# Nanobody variants against an Actinomycetes nucleotidyltransferase family protein

Target sequence: MPTGVVLAAGRGTRMGGPKAELVVDGERLMDRAVRLLAAAGCEPVCVIGRPEFSYPEVLVWWPDDLEAGLRTTLETALTLAVPAVTTTDDDPVAVMLVDQPGLTADGTRSVVAAWRPGRIAIGVIGGQRVHPVVMAARLWREAIAMAGPDEGARRFLATHPELVDEVEVPGDPADLDTPEDVARWSADRAQPPGPTQQV

Starting nanobody, numbered sequentially rather than by an antibody scheme: EVQLVESGGGLVQAGGFLRLSCELRGSTLSRYLIAWFRQAPGKEREFVAGMLRATYYAEFVKGRFTISRDNAKSTVYLQMSSLKPEDTAIYFCARVLTWNPDTGQAKHVYWGRGTQVTVSS

Here is the predicted structure of the unmutated complex.
Amino acid sequence: MPTGVVLAAGRGTRMGGPKAELVVDGERLMDRAVRLLAAAGCEPVCVIGRPEFSYPEVLVWWPDDLEAGLRTTLETALTLAVPAVTTTDDDPVAVMLVDQPGLTADGTRSVVAAWRPGRIAIGVIGGQRVHPVVMAARLWREAIAMAGPDEGARRFLATHPELVDEVEVPGDPADLDTPEDVARWSADRAQPPGPTQQV
Amino acid sequence: EVQLVESGGGLVQAGGFLRLSCELRGSTLSRYLIAWFRQAPGKEREFVAGMLRATYYAEFVKGRFTISRDNAKSTVYLQMSSLKPEDTAIYFCARVLTWNPDTGQAKHVYWGRGTQVTVSS
Repeated sequence: MPTGVVLAAGRGTRMGGPKAELVVDGERLMDRAVRLLAAAGCEPVCVIGRPEFSYPEVLVWWPDDLEAGLRTTLETALTLAVPAVTTTDDDPVAVMLVDQPGLTADGTRSVVAAWRPGRIAIGVIGGQRVHPVVMAARLWREAIAMAGPDEGARRFLATHPELVDEVEVPGDPADLDTPEDVARWSADRAQPPGPTQQV
Repeated sequence: EVQLVESGGGLVQAGGFLRLSCELRGSTLSRYLIAWFRQAPGKEREFVAGMLRATYYAEFVKGRFTISRDNAKSTVYLQMSSLKPEDTAIYFCARVLTWNPDTGQAKHVYWGRGTQVTVSS
């Protein structure tokens, strides 16, 4: 079974606070990410978060330097959380951020199920790559070794296109980075079908 | 409802040994970080040992204590050997939800009732 990892430690500076605790569509973004990975068959699911976070039945790990960015959060996952729950470096690890509320359980399951040894599985919605990213713990460590401070696997994927299996999935690829993004997301979901003026 | 029940504490002479038990009731053991903490009179609780699949030990107990588990009995054990008077404390089993393994800091912790360990000289 793959290990699931939710990267939830971000400060959310442009959002004015941690994105992981935002409630969108009636659910915390962190809770949604955990639910998607669990429904995809990931066991266990680990959250890399902040010391004030908790989730029932899921261990939250936090990095020593909460200000250091995405690479440090991913490093914490791969040096502390993942070794605590996996048996080999060849075990698959599915990594998800919290900022894509339009991902679906069916899509997440398809990406996880598509993973094969030595390869990388990633979701695609309308030509845009989305989470999760699934690869062996060994490959994740290689990805971190070349990542900049606010990067995850992006450079590694770009340098190893022959390993990447893209999986077309349903959903909305939008990221939430600012309060304006949240407002736009909520407004789009709240509006009824187009007005009757088009008669 | 998840409950933690400690047992196995008692009085022992320095150099002796004890085995503490922590039974998890109301769920399966395999999904939880279960840890032992201890609290001496007038001191804060401190991490002793913890277990998920890997094991974690505080430096002051490394080589003397061993944590293990029996999934069939839903029980985590702390085997303590080479006990010293400074190991005297109430030992708490804990289910930890939020964890920093580098520092041993835990937050959002469900505590057991504790079991007393007293090491006489």

All structures and binding outcomes here are computed predictions, with no experimental measurements behind them.

## Y56F

The first variant changed binder Tyr56 in CDR2, whose contacts were unknown because the starting design had no reliable pose. Against that design, Y56F was predicted to give a better binder, and it became the reference, the best design so far. Phe56 packed against target Trp61 and Ala84, a nonpolar patch that probably suited a ring without a hydroxyl.

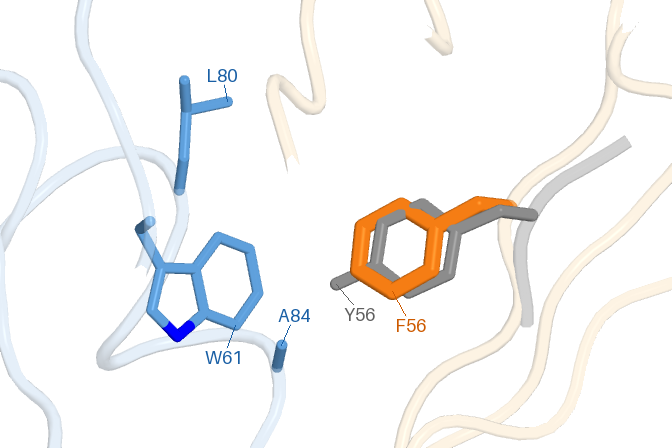
Y56F near target Trp61, Leu80 and Ala84, with the old side chain gray, the new one orange and target residues blue. The close-ups each come from a single predicted structure, whose polar contacts are dashed; the description keeps to bonds found in a majority of the models.

## A54K

Binder Ala54 in CDR2 rested against target Ala84 and shared a backbone hydrogen bond with it. A54K left the predicted hold on the target about as it was, and the reference stood. Lysine kept both interactions, while binder Arg53 gained contact with target Thr87. A backbone bond can survive a side-chain swap, which may explain the tolerance.

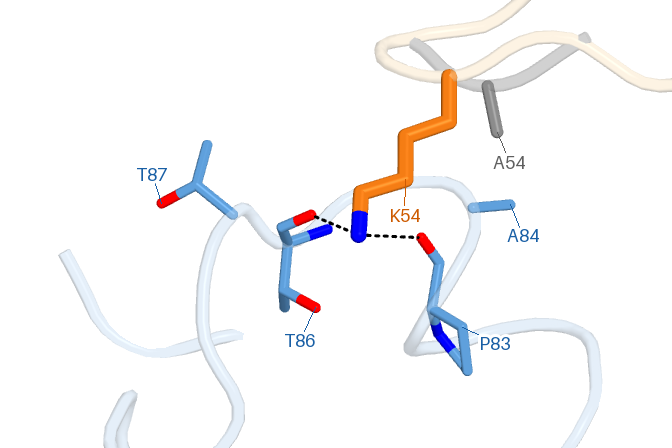
A54K beside target Pro83, Ala84, Thr86 and Thr87.

## T103S

Binder Thr103 in CDR3 only grazed target Asp64. In silico, T103S raised affinity, and the variant became the reference. Ser103 made no lasting target contact, so the contacts did not explain the gain.

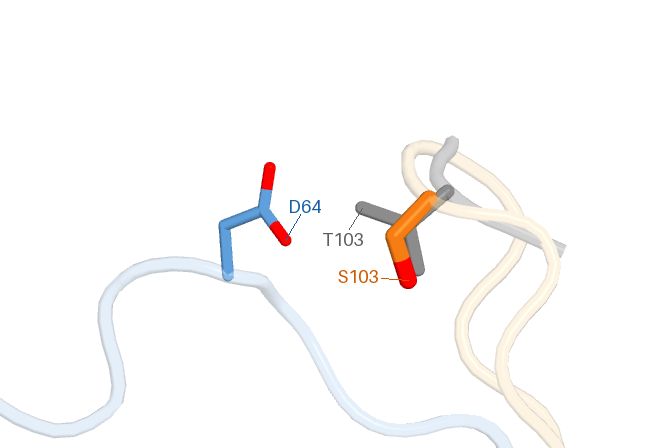
T103S near target Asp64.

## A54K and V109A

This variant paired A54K, at the contact with target Ala84, with a change to binder Val109, a CDR3 residue with no stable target contact. Modeling suggested a large gain in affinity, and both changes entered the reference.

Lys54 kept the Ala84 interactions and also packed against target Pro83, while Ala109 made no steady contact. Binder Arg95 gained a hydrogen bond to the backbone of target Pro56, and binder Leu97 packed against that proline, although binder Phe56 lost target Trp61. Since A54K had been neutral earlier, the smaller residue at 109 may have helped CDR3 settle, but this variant could not separate the two changes.

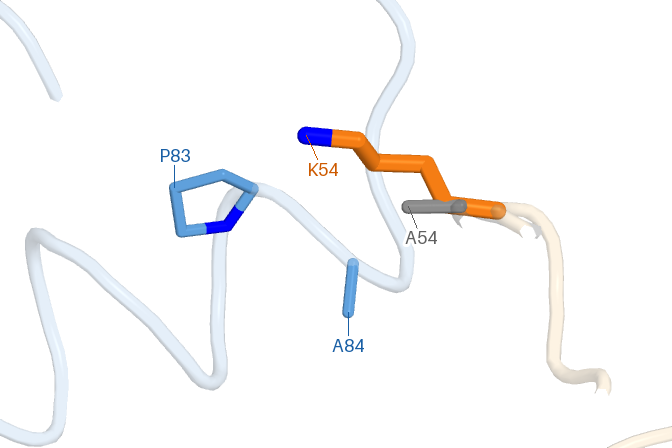
A54K beside target Pro83 and Ala84.

## F56M

Binder Phe56 now lay against target Ala84. As a result of F56M, predicted affinity decreased, and phenylalanine stayed. Met56 found no steady partner, and binder Leu97 lost contact with target Ser54. Taken with the tyrosine result, this suggested a preference for a rigid, wholly nonpolar ring.

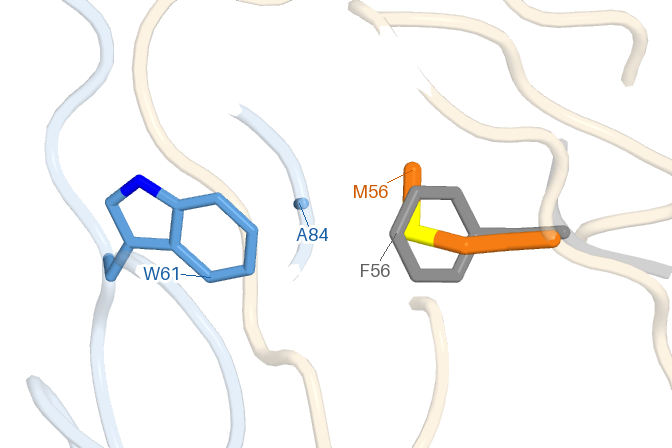
F56M near target Trp61 and Ala84.

## R53S

Binder Arg53 in CDR2 formed a backbone hydrogen bond with target Ala84 and lay along Val85, Thr86 and Thr87. Against the reference, R53S was predicted to give a poorer binder and was dropped. Ser53 retained only the Val85 contact. Arginine's reach probably mattered more than its charge, since none of these partners was acidic.

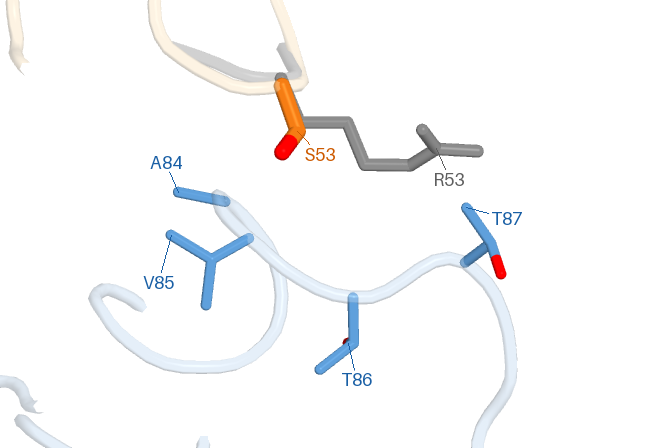
R53S beside target Ala84, Val85, Thr86 and Thr87.

## R53S and T98F

Here R53S, along target residues 84–87, was combined with a change to binder Thr98 in CDR3, which packed against target Pro51 and Val60 and hydrogen-bonded to the Phe53 backbone. The pair left the predicted hold far looser and was not kept. No reliable pose emerged. The loss exceeded that of R53S alone, implicating T98F, perhaps because a bulky ring displaced a small hydrogen-bonding side chain.

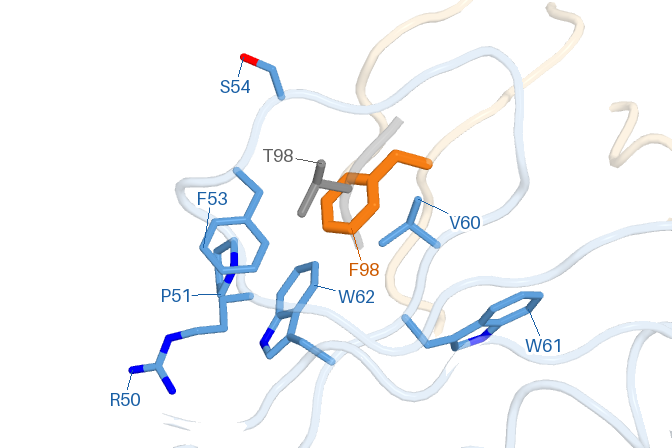
T98F among target Pro51, Phe53, Val60 and Trp62.

## K54L and T98M

This variant replaced binder Lys54, which touched target Pro83 and Ala84, and Thr98, which sat among target Pro51, Phe53 and Val60. In silico, the changes lowered affinity sharply, and the reference stood. The complex could not be placed with confidence. Methionine may have crowded the threonine site while removing its hydroxyl, but K54L could also have contributed.

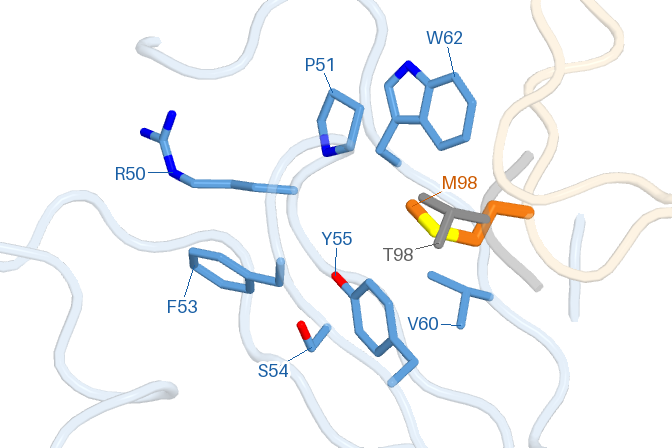
T98M among target Pro51, Phe53, Tyr55 and Val60.

## L52P

Binder Leu52 in CDR2 packed against target Trp61. Modeling suggested that the binder lost much affinity upon L52P, so leucine stayed. The variant had no dependable pose. Proline restricts the backbone and lacks an amide hydrogen, so it may have distorted CDR2 as well as weakening the Trp61 packing.

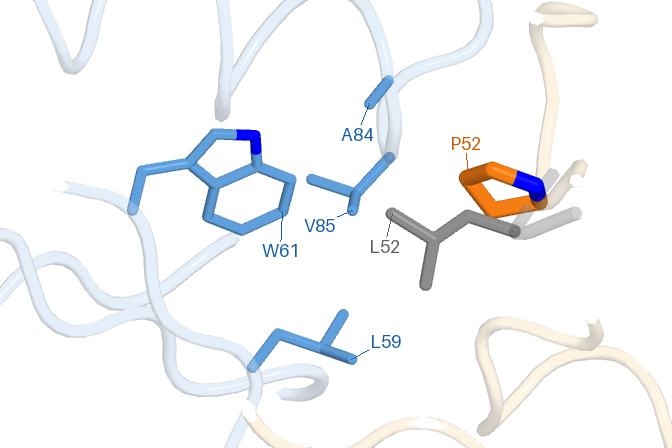
L52P near target Leu59, Trp61, Ala84 and Val85.

## D102Y and A109V

Binder Asp102 in CDR3 touched target Asp64, placing like charges together, while binder Ala109 had no steady target contact. With D102Y and A109V, predicted affinity decreased greatly, and neither was adopted.

Tyr102 packed against target Pro63, Asp64 and Leu80 and hydrogen-bonded to Thr76, while Val109 still lacked a stable partner. Binder Arg53 gained a hydrogen bond to the target Val85 backbone, and binder His108 gained packing against target Glu52. However, binder Leu97 lost target Pro56, a contact that had appeared alongside Ala109. The added contacts evidently did not ensure a better fit.

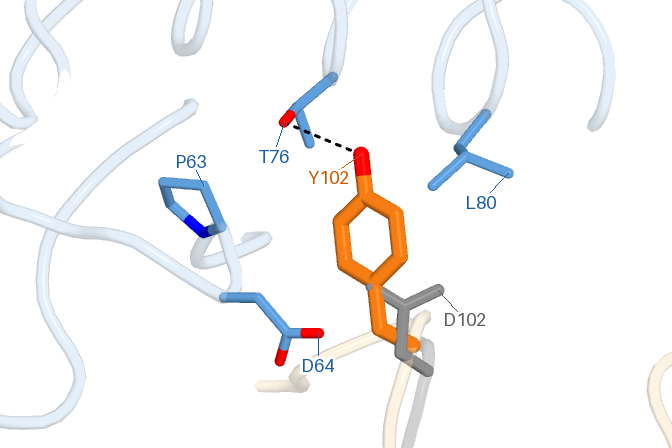
D102Y among target Pro63, Asp64, Thr76 and Leu80.

## L97F

Binder Leu97 in CDR3 packed against target Ser54 and Pro56 and shared a backbone hydrogen bond with Val60. Against the reference, L97F was predicted to leave binding essentially unchanged, so leucine remained. Phe97 preserved those interactions and added target Tyr55. The site apparently had room for a larger hydrophobic group without rewarding it.

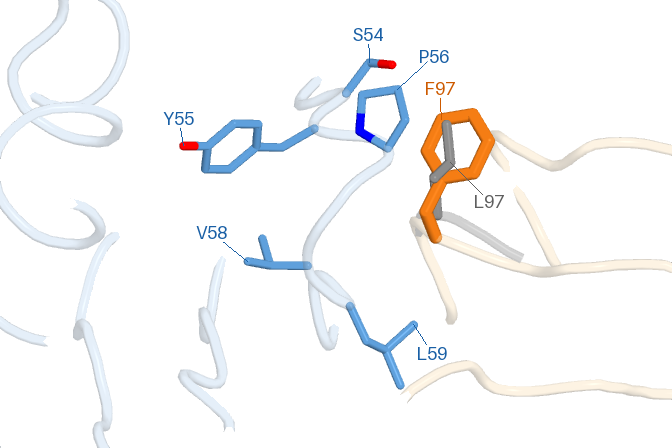
L97F beside target Ser54, Tyr55 and Pro56.

## D102Y

This variant changed only binder Asp102, next to target Asp64. D102Y left the predicted hold looser and was set aside. Tyr102 packed against target Asp64 and Leu80, and the contacts did not explain why removing the like-charge pairing failed to help. The loss was smaller than with A109V included, supporting an indirect benefit from Ala109.

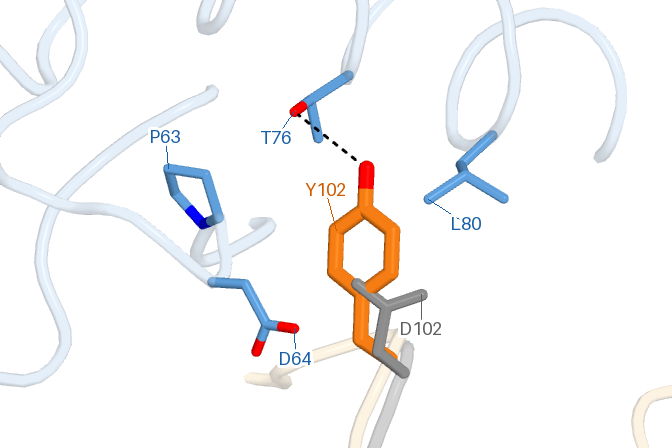
D102Y near target Pro63, Asp64, Thr76 and Leu80.

## W99F

Binder Trp99 in CDR3 formed backbone hydrogen bonds with target Val60 and Trp62 and packed against Trp61. In silico, W99F lowered affinity greatly, and tryptophan stayed. Phe99 kept all those interactions. In CDR2, Leu52 gained contact with target Val85 and Lys54 hydrogen-bonded to the target Thr86 backbone, while Phe56 lost target Ala84. The smaller ring may have covered Trp61 less fully, though the contacts alone did not account for so large a loss.

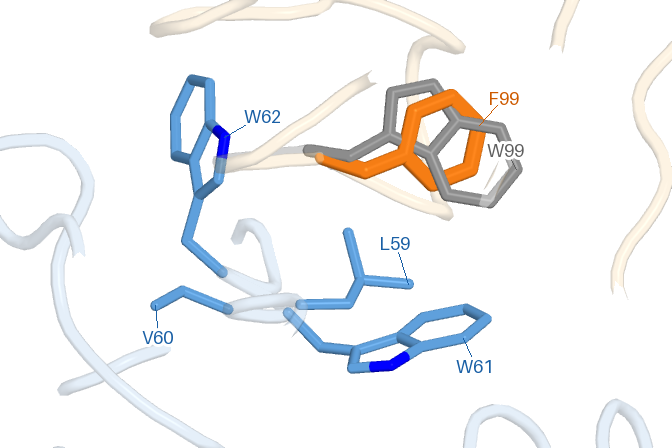
W99F beside target Leu59, Val60, Trp61 and Trp62.

## T98Y and K107G

Both changes lay in CDR3, where Thr98 engaged target Pro51, Phe53 and Val60, and Lys107 packed against target Pro51 and Trp62. Modeling suggested a large loss of affinity, and the reference stood. No trustworthy pose remained. Tyrosine may have been too large for position 98, while glycine removed a packing side chain and probably loosened the loop. Their effects could not be separated.

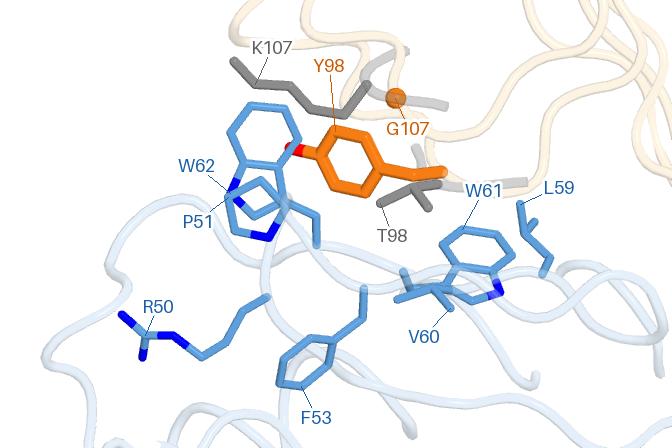
T98Y and K107G laid onto the reference pose, near target Pro51, Phe53, Val60 and Trp62.

## R95L and W99Y

In CDR3, Arg95 hydrogen-bonded to the target Pro56 backbone, and Trp99 lay along target Val60, Trp61 and Trp62. As a result of R95L and W99Y, predicted affinity fell steeply, and both were discarded. The binding pose was uncertain. Tyrosine, like phenylalanine, may have been too small to replace tryptophan, and leucine offered no side-chain hydrogen bond, but neither change was tested alone.

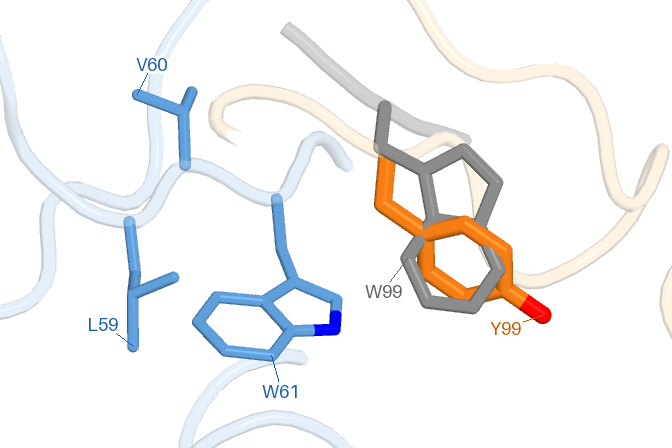
W99Y beside target Leu59, Val60 and Trp61.

## The final design and what the predictions favor

The best design carried A54K, Y56F, T103S and V109A. It had a confidently modeled interface and was predicted to bind far better than the start.

Final sequence: EVQLVESGGGLVQAGGFLRLSCELRGSTLSRYLIAWFRQAPGKEREFVAGMLRKTFYAEFVKGRFTISRDNAKSTVYLQMSSLKPEDTAIYFCARVLTWNPDSGQAKHAYWGRGTQVTVSS

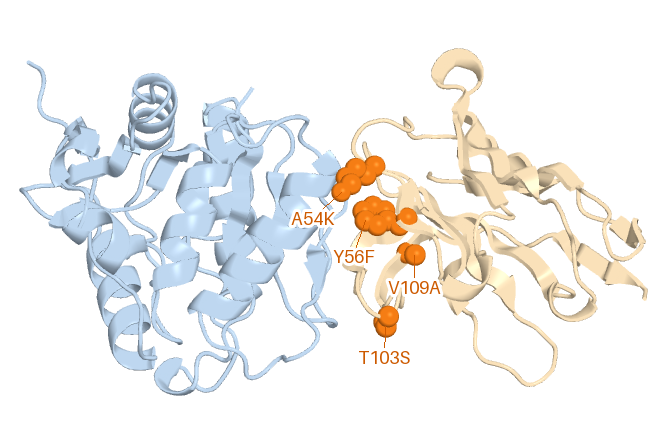
The final complex, with the target pale blue, the binder pale orange and side chains differing from the start as orange spheres.

The predictions favored a CDR3 paired through its backbone with the target's Val60–Trp62 strand. That segment did best with tryptophan at binder position 99, accepted leucine or phenylalanine at 97, and appeared to need small, polar threonine at 98, although Thr98 was never changed alone. Binder Arg95 and Lys107 added contacts on the target's Pro51–Pro56 loop.

In CDR2, the predictions favored Leu52 against target Trp61, long Arg53 along target residues 84–87, and a nonpolar ring at 56 against target Ala84, with Lys54 keeping a backbone bond there. CDR1 contributed untested contacts, including a salt bridge from Arg31 to target Glu43. Small residues at binder positions 103 and 109 were favored despite making no steady contact.

The predictions argued against proline at binder position 52, serine at 53, tyrosine or methionine at 56, bulk at 98, smaller rings at 99 and tyrosine at 102, even though Asp102 sat beside a like charge.